# Fitting a nanobody to an AraC/XylS-type helix-turn-helix domain

The surface covered by this nanobody is mostly helical, mixing hydrophobic and charged side chains, and includes the target's N-terminal tail and a short turn between helices. The target is an HTH araC/xylS-type domain-containing protein from unclassified Acidobacteriota.

Target sequence: MELLAMDQRIEKITLMIEENLHRELSLAWLAQAVNLSPSRMRHMFKTEVGITPTQYMQRLRMQRAKELLESTFLQVKEVRCRVGVNDDSHFVQEFKRAYGQTPLRYRTCYLEFMSEHEEFESDSHFRI

Starting nanobody: QVQLQESGGGLVQPGGSLRLSCAASGSISSILLMGWYRQVPGKERELVATIFSGGFTNFADSARGRFTISRGNAKNTVYLQMNNLKPEDTAVYYCWSLVLGSPPPFTWGQGTQVTVSS

Predicted structure:
Amino acid sequence: MELLAMDQRIEKITLMIEENLHRELSLAWLAQAVNLSPSRMRHMFKTEVGITPTQYMQRLRMQRAKELLESTFLQVKEVRCRVGVNDDSHFVQEFKRAYGQTPLRYRTCYLEFMSEHEEFESDSHFRI
Amino acid sequence: QVQLQESGGGLVQPGGSLRLSCAASGSISSILLMGWYRQVPGKERELVATIFSGGFTNFADSARGRFTISRGNAKNTVYLQMNNLKPEDTAVYYCWSLVLGSPPPFTWGQGTQVTVSS
């Protein structure tokens, strides 16, 4: 009966980050929730996951922003706010770092791709 | 949900090489990163390497310089290339992933045994 499980404190930190992504999260608040100093929490998380809690939070924000750009018509500014990033310029730079394009360009290309894919699907069903 | 299947473990002599594979299936678009842990019987498990969906990699000090992690053409497979293997690399190697929106967010494979012995 081998149980493979991540440290429960790490699981709690990841869930707290996911549930509170739209807010400013302090490392002190996360550390307090798991009874560690901020320095010890950062070290433990890095050792077990391979990235810091801040890096995890940033990556998660960018992935959530990508999902919102794909699935909604929210303005880029509204997407930024929904994922908890306060600065427009920082948001654009981090999104470009993660996905190679600005948020607006990414959405435009994504919507064009989906339009072409949907058209091919319809054509395929029609021939059947 | 995500399922992980490892392969490529086995017995190898010191100085040899092995390539481990981890194939992910299911909701793979939600995977933020994949990687490898190893556990020597009687010791704490340790992180070996990770690779992000965007291609960035990270290594534990014990793996740096001898191991590489890469992603297959299909994007749902991750490889751990282990070179110049030593007896202290003997362990069960587990693929794992960090999956967004999946409580708990960590998913593990079954493990594959690597044994380095003459």

All structures and binding outcomes here come from computation, not measurement. Numbering is sequential along each chain, with no antibody scheme. Each trial mutates the nanobody and is compared with the parent sequence, the best design so far.

## CDR2 and the aromatic residues of CDR3

Trial 1. Gly54 in CDR2 has no stable contact with the target. What comes of mutating Gly54 to Asp?

Prediction: The variant is expected to bind more tightly and becomes the parent sequence. Asp54 forms a salt bridge with target Arg59, so charge pairing probably helps.

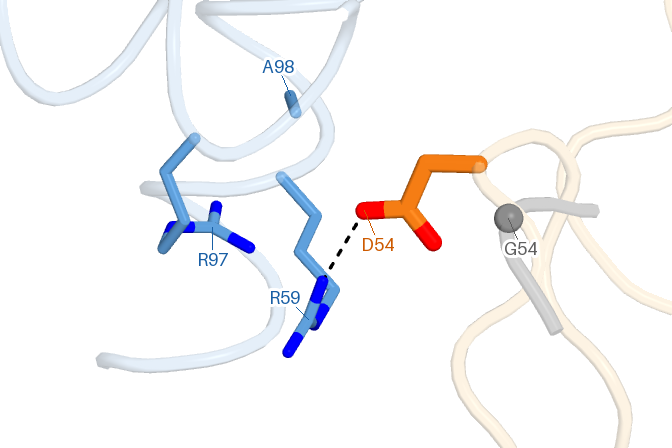
Gly54 to Asp near target Arg59 and Arg97, with the old side chain gray, the new one orange and target residues blue. These views use one predicted model apiece and draw its polar contacts as dashes; the text follows the consensus of the predictions, so the two can differ.

Trial 2. Trp96 in CDR3 rests against target Met6 and Val49. How does Trp96 to Val fare?

Prediction: Computed binding is about the same, and the parent sequence stays. Valine makes no lasting contact, which suggests that the large ring contributes little overall.

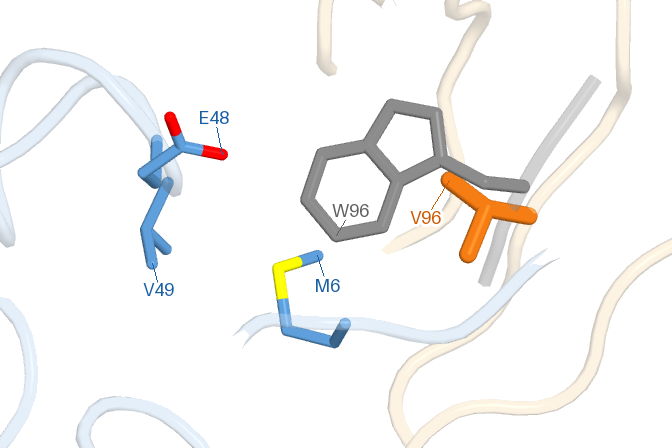
Trp96 to Val, with target Met6, Glu48 and Val49.

Trial 3. Phe106 in CDR3 sits among target Met6, Ile10, Glu11 and Thr14. What does Phe106 to Trp do?

Prediction: It is expected to reduce affinity sharply, so Phe106 stays. Of those partners, tryptophan retains only Met6. The indole may be too bulky for a site that fits a phenyl ring.

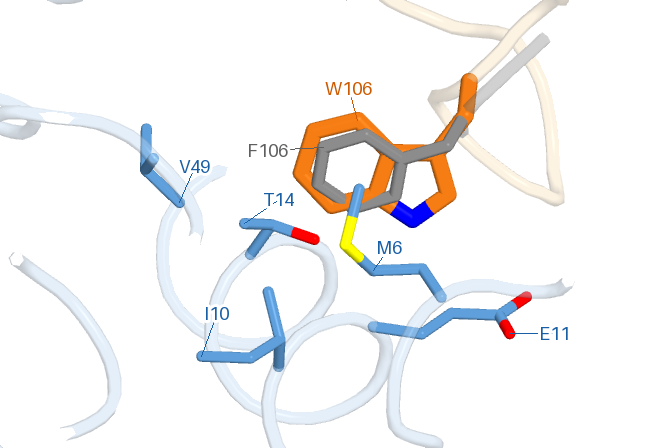
Phe106 to Trp, with target Met6, Ile10, Glu11 and Thr14.

Trial 4. Binder Phe56 in CDR2 touches target Arg59, binder Leu100 in CDR3 meets target Glu18 and Leu60, and Phe106 occupies the site just described. What follows from Phe56 to His, Leu100 to Lys and Phe106 to Gly?

Prediction: The calculation strongly disfavors the set, which is dropped. No reliable bound arrangement emerges. Losing three hydrophobic side chains is a plausible cause, but their effects cannot be separated.

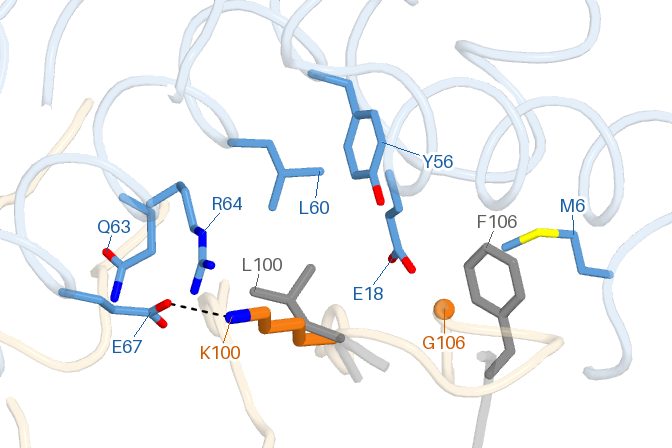
Leu100 to Lys and Phe106 to Gly, with target Met6, Glu18 and Leu60.

## Around the target's turn and first helix

Trial 5. In CDR2, Phe52 contacts target Ile51 and Arg59, while binder Asp54 and Phe56 also engage that arginine. What happens with Phe52 to Leu, Asp54 to Thr and Phe56 to Tyr?

Prediction: Modelled affinity hardly moves, and the parent sequence stands. Leu52 keeps target Ile51, Thr54 only grazes target Arg59 and Arg97, and the new tyrosine has no stable partner. The salt bridge appears dispensable in this combination, perhaps offset by new contacts such as binder Leu33 against target Ile51.

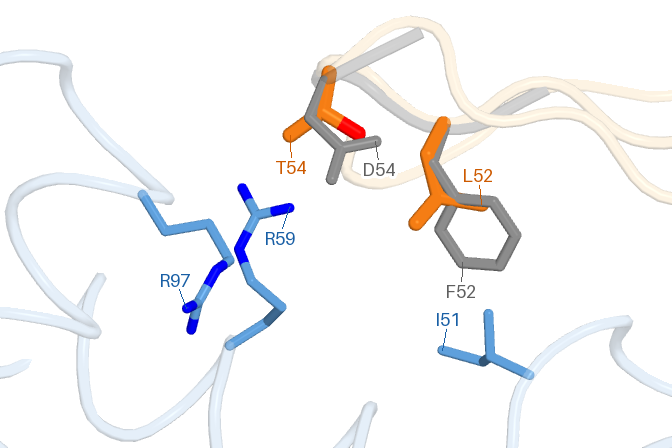
Asp54 to Thr and Phe52 to Leu near target Ile51, Arg59 and Arg97, with the old binder overlaid on the new pose.

Trial 6. Binder Asn58 hydrogen-bonds to the backbone of target Gly50. In CDR3, the Gly101 backbone bonds to target Glu18, and Pro105 lies on target Glu11 and Leu15. What is the effect of Asn58 to Ala, Gly101 to Lys and Pro105 to Tyr?

Prediction: The variant is predicted to bind about equally well and is not adopted. Ala58 still touches target Gly50, but the other two lose contact. Gains elsewhere, including a salt bridge from binder Asp54 to target Arg97, may compensate.

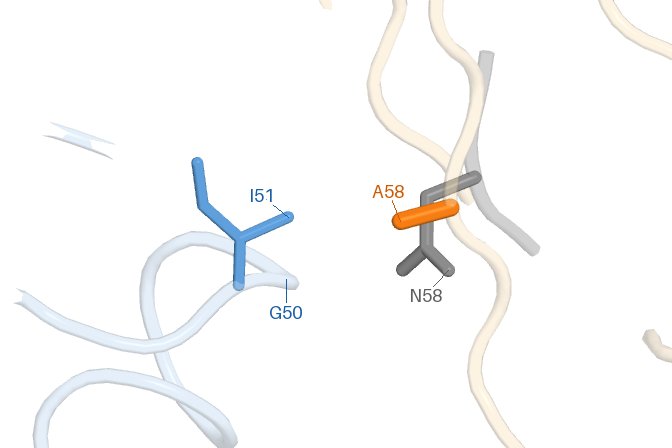
Asn58 to Ala, with target Gly50 and Ile51.

Trial 7. Binder Phe52 leans on target Ile51 and Arg59. What does Phe52 to Leu do alone?

Prediction: The calculation shows no clear preference, so Phe52 remains. Leucine reaches both partners, suggesting that hydrophobic bulk suffices here without aromaticity.

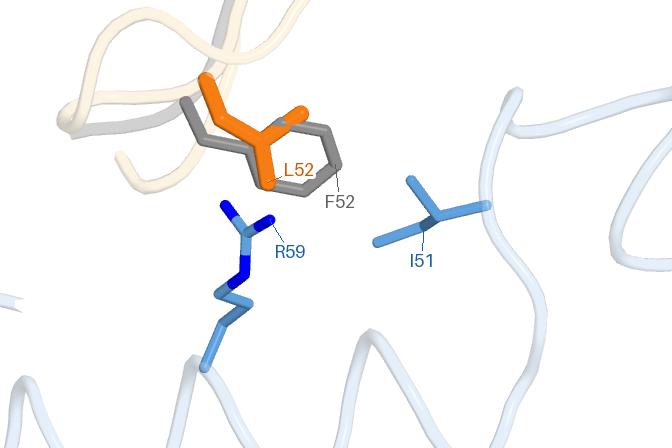
Phe52 to Leu, with target Ile51 and Arg59.

Trial 8. Ser29 in CDR1 brushes target Gln63, while binder Phe52 covers target Ile51 and Arg59, and binder Pro105 covers target Glu11 and Leu15. How do Ser29 to Gly, Phe52 to Arg and Pro105 to Arg fare together?

Prediction: This variant is predicted to bind far more weakly and is discarded. It cannot be placed on the target with confidence, so contacts offer no explanation. Repulsion between binder Arg52 and target Arg59 is one possibility.

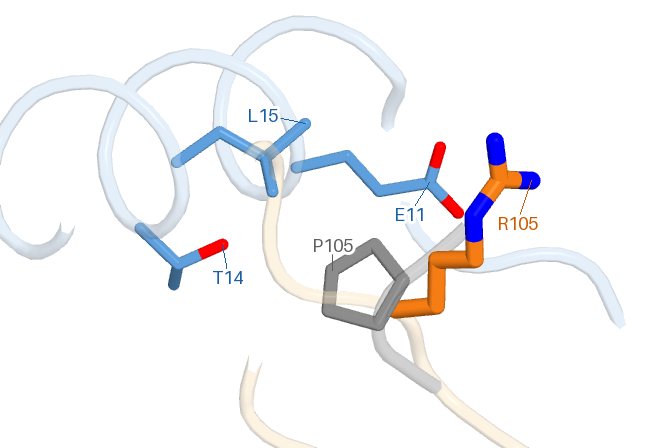
Pro105 to Arg, overlaid on the parent's pose, with target Glu11, Thr14 and Leu15.

## CDR1 and the helix it faces

Trial 9. Leu32 in CDR1 lies against target Tyr56, Leu60 and Gln63. What results from Leu32 to Phe?

Prediction: The mutation is expected to enhance affinity and joins the parent sequence. Phe32 keeps those partners and adds target Arg59. Its broad, flat ring probably covers this helix face more fully.

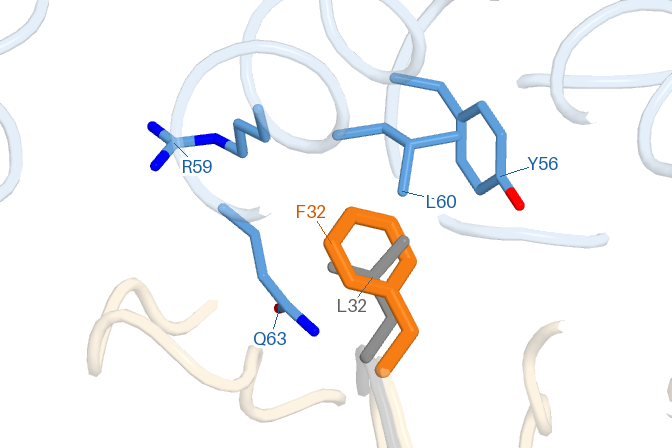
Leu32 to Phe, with target Tyr56, Arg59, Leu60 and Gln63.

Trial 10. Binder Phe32 now spans that face. In CDR2, Ser53 hydrogen-bonds to target Gln63, and Asp54 pairs with target Arg59 and touches target Tyr99. What about Phe32 to Tyr, Ser53 to Tyr and Asp54 to Ser?

Prediction: Together they are predicted to diminish binding, and none is kept. Tyr32 holds only target Tyr56 and Leu60, Tyr53 skims target Gln63, and Ser54 has no stable contact. Lost polar bonds and reduced packing could each contribute.

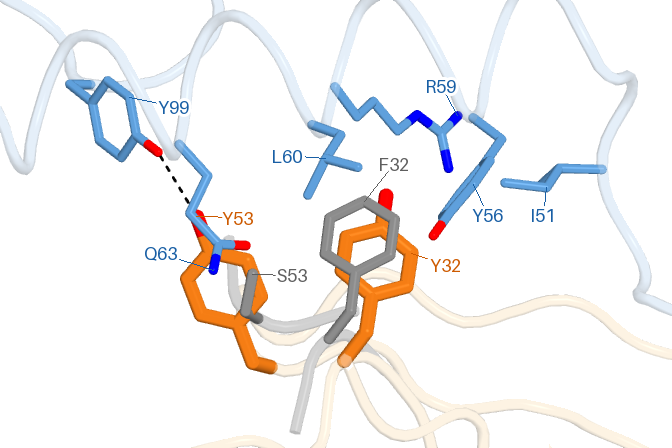
Phe32 to Tyr and Ser53 to Tyr, with target Tyr56, Arg59, Leu60 and Gln63.

Trial 11. Ile31 in CDR1 has no lasting target contact. In CDR3, Leu98 touches target Tyr56, and the Gly101 backbone bonds to target Glu18. What do Ile31 to Leu, Leu98 to Arg and Gly101 to Asn bring?

Prediction: The trio is predicted to boost binding and enters the parent sequence. Arg98 forms a salt bridge with target Glu18, the Leu31 backbone hydrogen-bonds to target Gln63, and Asn101 grazes target Arg64. Binder Ser30 also gains a hydrogen bond to target Glu67. These polar links probably help, though no single mutation can take the credit.

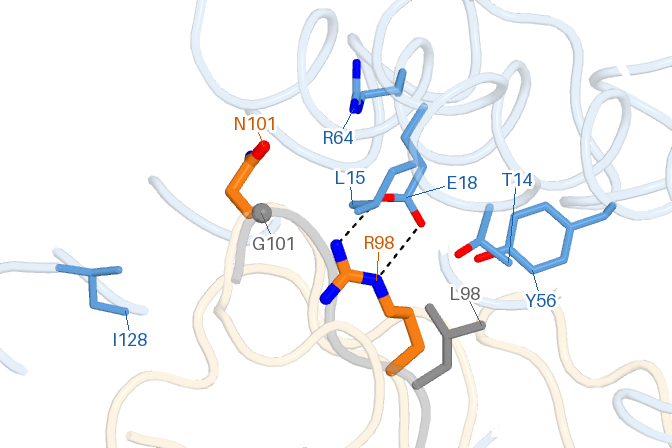
Leu98 to Arg and Gly101 to Asn, with target Glu18, Tyr56 and Arg64.

## The CDR2 and CDR3 loops

Trial 12. Binder Phe56 now rests on target Ile51 and Arg59. How does the design respond to Phe56 to Pro?

Prediction: It is predicted to bind far worse, so Phe56 stays. Proline keeps target Arg59 but loses Ile51. That alone seems too little to explain the drop, and proline's constrained backbone may also strain CDR2.

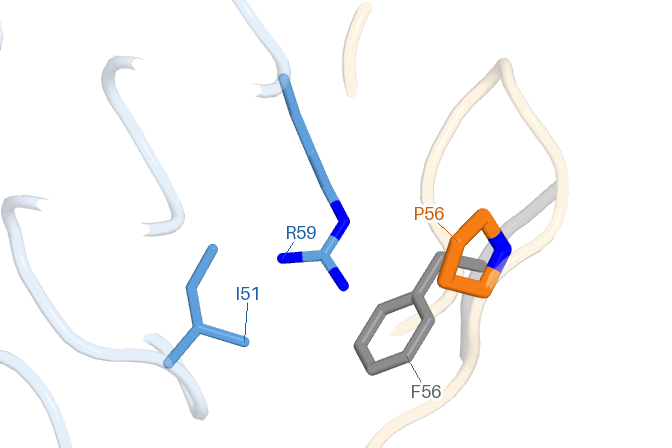
Phe56 to Pro, with target Ile51 and Arg59.

Trial 13. Binder Pro105 sits against target Glu11 and Leu15. What does Pro105 to Gly change?

Prediction: The calculation disfavors it, and proline is retained. Glycine loses both contacts, although binder Arg98 and Pro104 pick up those partners. Since tyrosine also loses them in trial 6 without a net penalty, added loop flexibility may be the cost here.

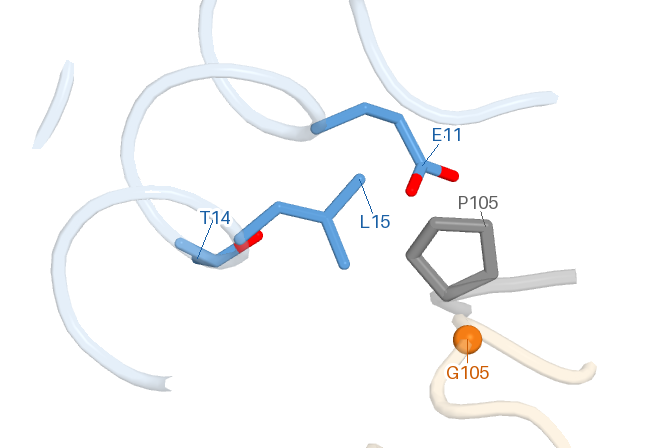
Pro105 to Gly, with target Glu11, Thr14 and Leu15.

Trial 14. Binder Leu100 bridges target Glu18 and Leu60. What happens with Leu100 to Gly?

Prediction: Weaker binding is predicted, so leucine stays. Glycine scarcely reaches target Glu18, and binder Ser30 and Leu31 lose their hydrogen bonds to the target. Leucine probably fills space between the helices and may help seat CDR1.

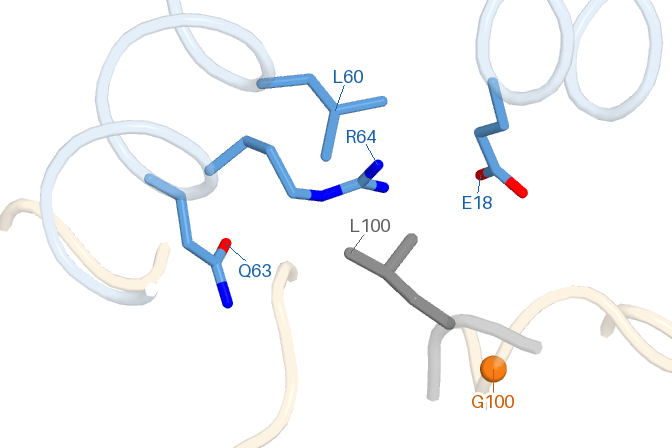
Leu100 to Gly, with target Glu18, Leu60 and Gln63.

Trial 15. The binder's Leu31 backbone bonds to target Gln63, its Arg98 pairs with target Glu18, and its Leu100 contacts target Glu18 and Leu60. What follows from Leu31 to Phe, Arg98 to Thr and Leu100 to Tyr?

Prediction: The combination is expected to reduce affinity and is set aside. Tyr100 keeps leucine's partners and adds a hydrogen bond to target Arg64, while Thr98 touches target Tyr56. Those gains apparently fail to offset losses that include the salt bridge and the backbone bond at position 31.

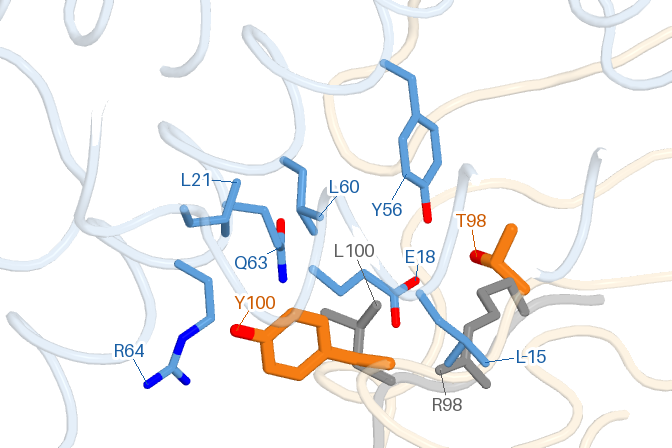
Leu100 to Tyr and Arg98 to Thr, with target Glu18, Tyr56, Leu60 and Arg64.

## Target Arg59 and its neighbors

Trial 16. Binder Asp54 forms a salt bridge with target Arg59. What is the effect of Asp54 to Val?

Prediction: The variant is predicted to bind much more weakly, and Asp54 remains. Valine gives up the bridge and lies against target Tyr99. Similarly shaped threonine is tolerated in trial 5, so the penalty may reflect a wholly nonpolar group near arginine as well as the lost charge.

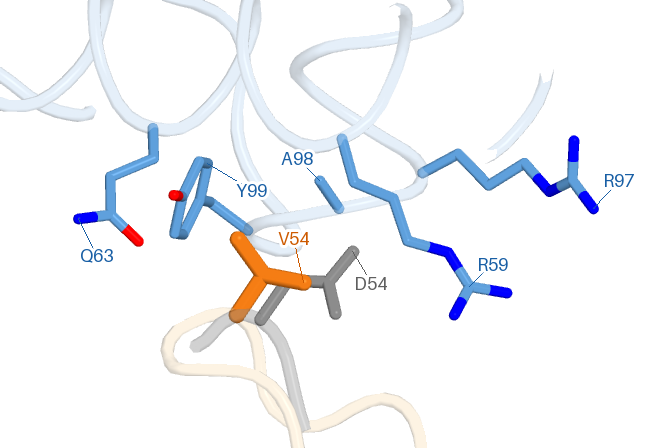
Asp54 to Val, with target Arg59, Arg97 and Tyr99.

Trial 17. Binder Phe56 contacts target Ile51 and Arg59. How does Phe56 to Tyr compare?

Prediction: Expected affinity is essentially unchanged, and the parent sequence is kept. Tyrosine preserves both contacts, suggesting that the ring does the work and the hydroxyl adds little.

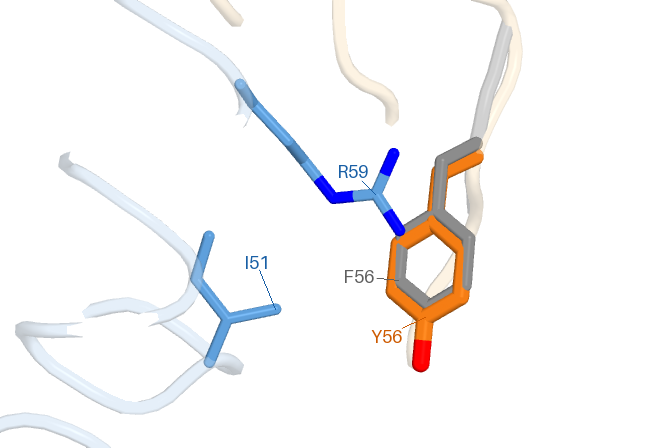
Phe56 to Tyr, with target Ile51 and Arg59.

Trial 18. Binder Phe32 covers target Tyr56, Arg59, Leu60 and Gln63. Binder Asn58 bonds to the backbone of target Gly50, and binder Leu100 meets target Glu18 and Leu60. What comes of Phe32 to Leu, Asn58 to Gln and Leu100 to Ser?

Prediction: The set is predicted to diminish binding greatly and is not carried forward. Leu32 loses target Arg59, while Gln58 and Ser100 make only glancing contacts. Trials 9 and 14 suggest that the smaller side chains at 32 and 100 both contribute, but the share of Gln58 is unknown.

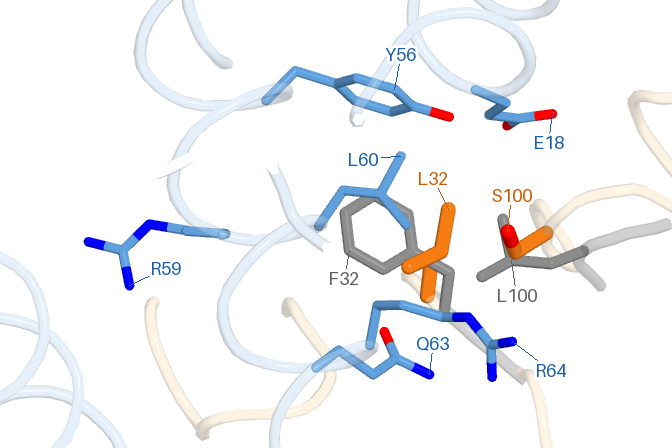
Phe32 to Leu and Leu100 to Ser, with target Glu18, Tyr56, Arg59 and Leu60.

## The whole interface

The best design overall comes from trial 11 and is predicted to bind far more tightly than the starting nanobody. It carries Ile31 to Leu, Leu32 to Phe, Gly54 to Asp, Leu98 to Arg and Gly101 to Asn.

Final nanobody: QVQLQESGGGLVQPGGSLRLSCAASGSISSLFLMGWYRQVPGKERELVATIFSDGFTNFADSARGRFTISRGNAKNTVYLQMNNLKPEDTAVYYCWSRVLNSPPPFTWGQGTQVTVSS

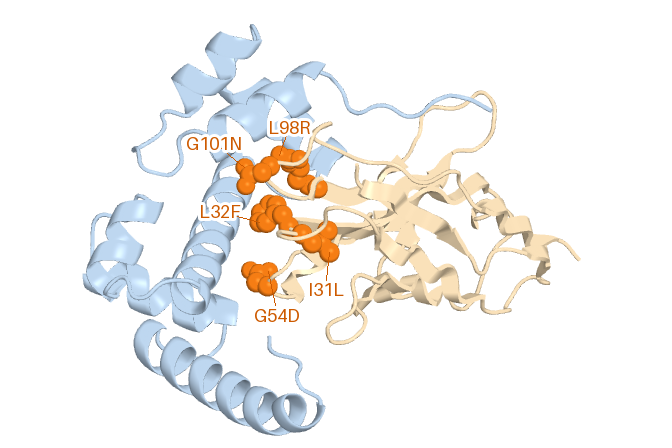
The final complex, with the target pale blue, the binder pale orange and side chains that differ from the start as orange spheres.

The predictions favor well-fitted hydrophobic side chains on the binder: Phe106 against target Met6, Ile10, Glu11 and Thr14, Phe32 along the helix from target Tyr56 to Gln63, and Leu100 between target Glu18 and Leu60. Beside target Ile51 and Arg59, they accept Phe or Tyr at binder position 56 and Phe or Leu at 52. Binder position 96 accepts Val as readily as Trp.

They also favor complementary charges, with binder Asp54 facing target Arg59 and binder Arg98 facing target Glu18, though Arg98 is supported only alongside Leu31 and Asn101. The clearest binder choices to avoid are Trp at 106, Pro at 56 and Val at 54, followed by Gly at 100 or 105.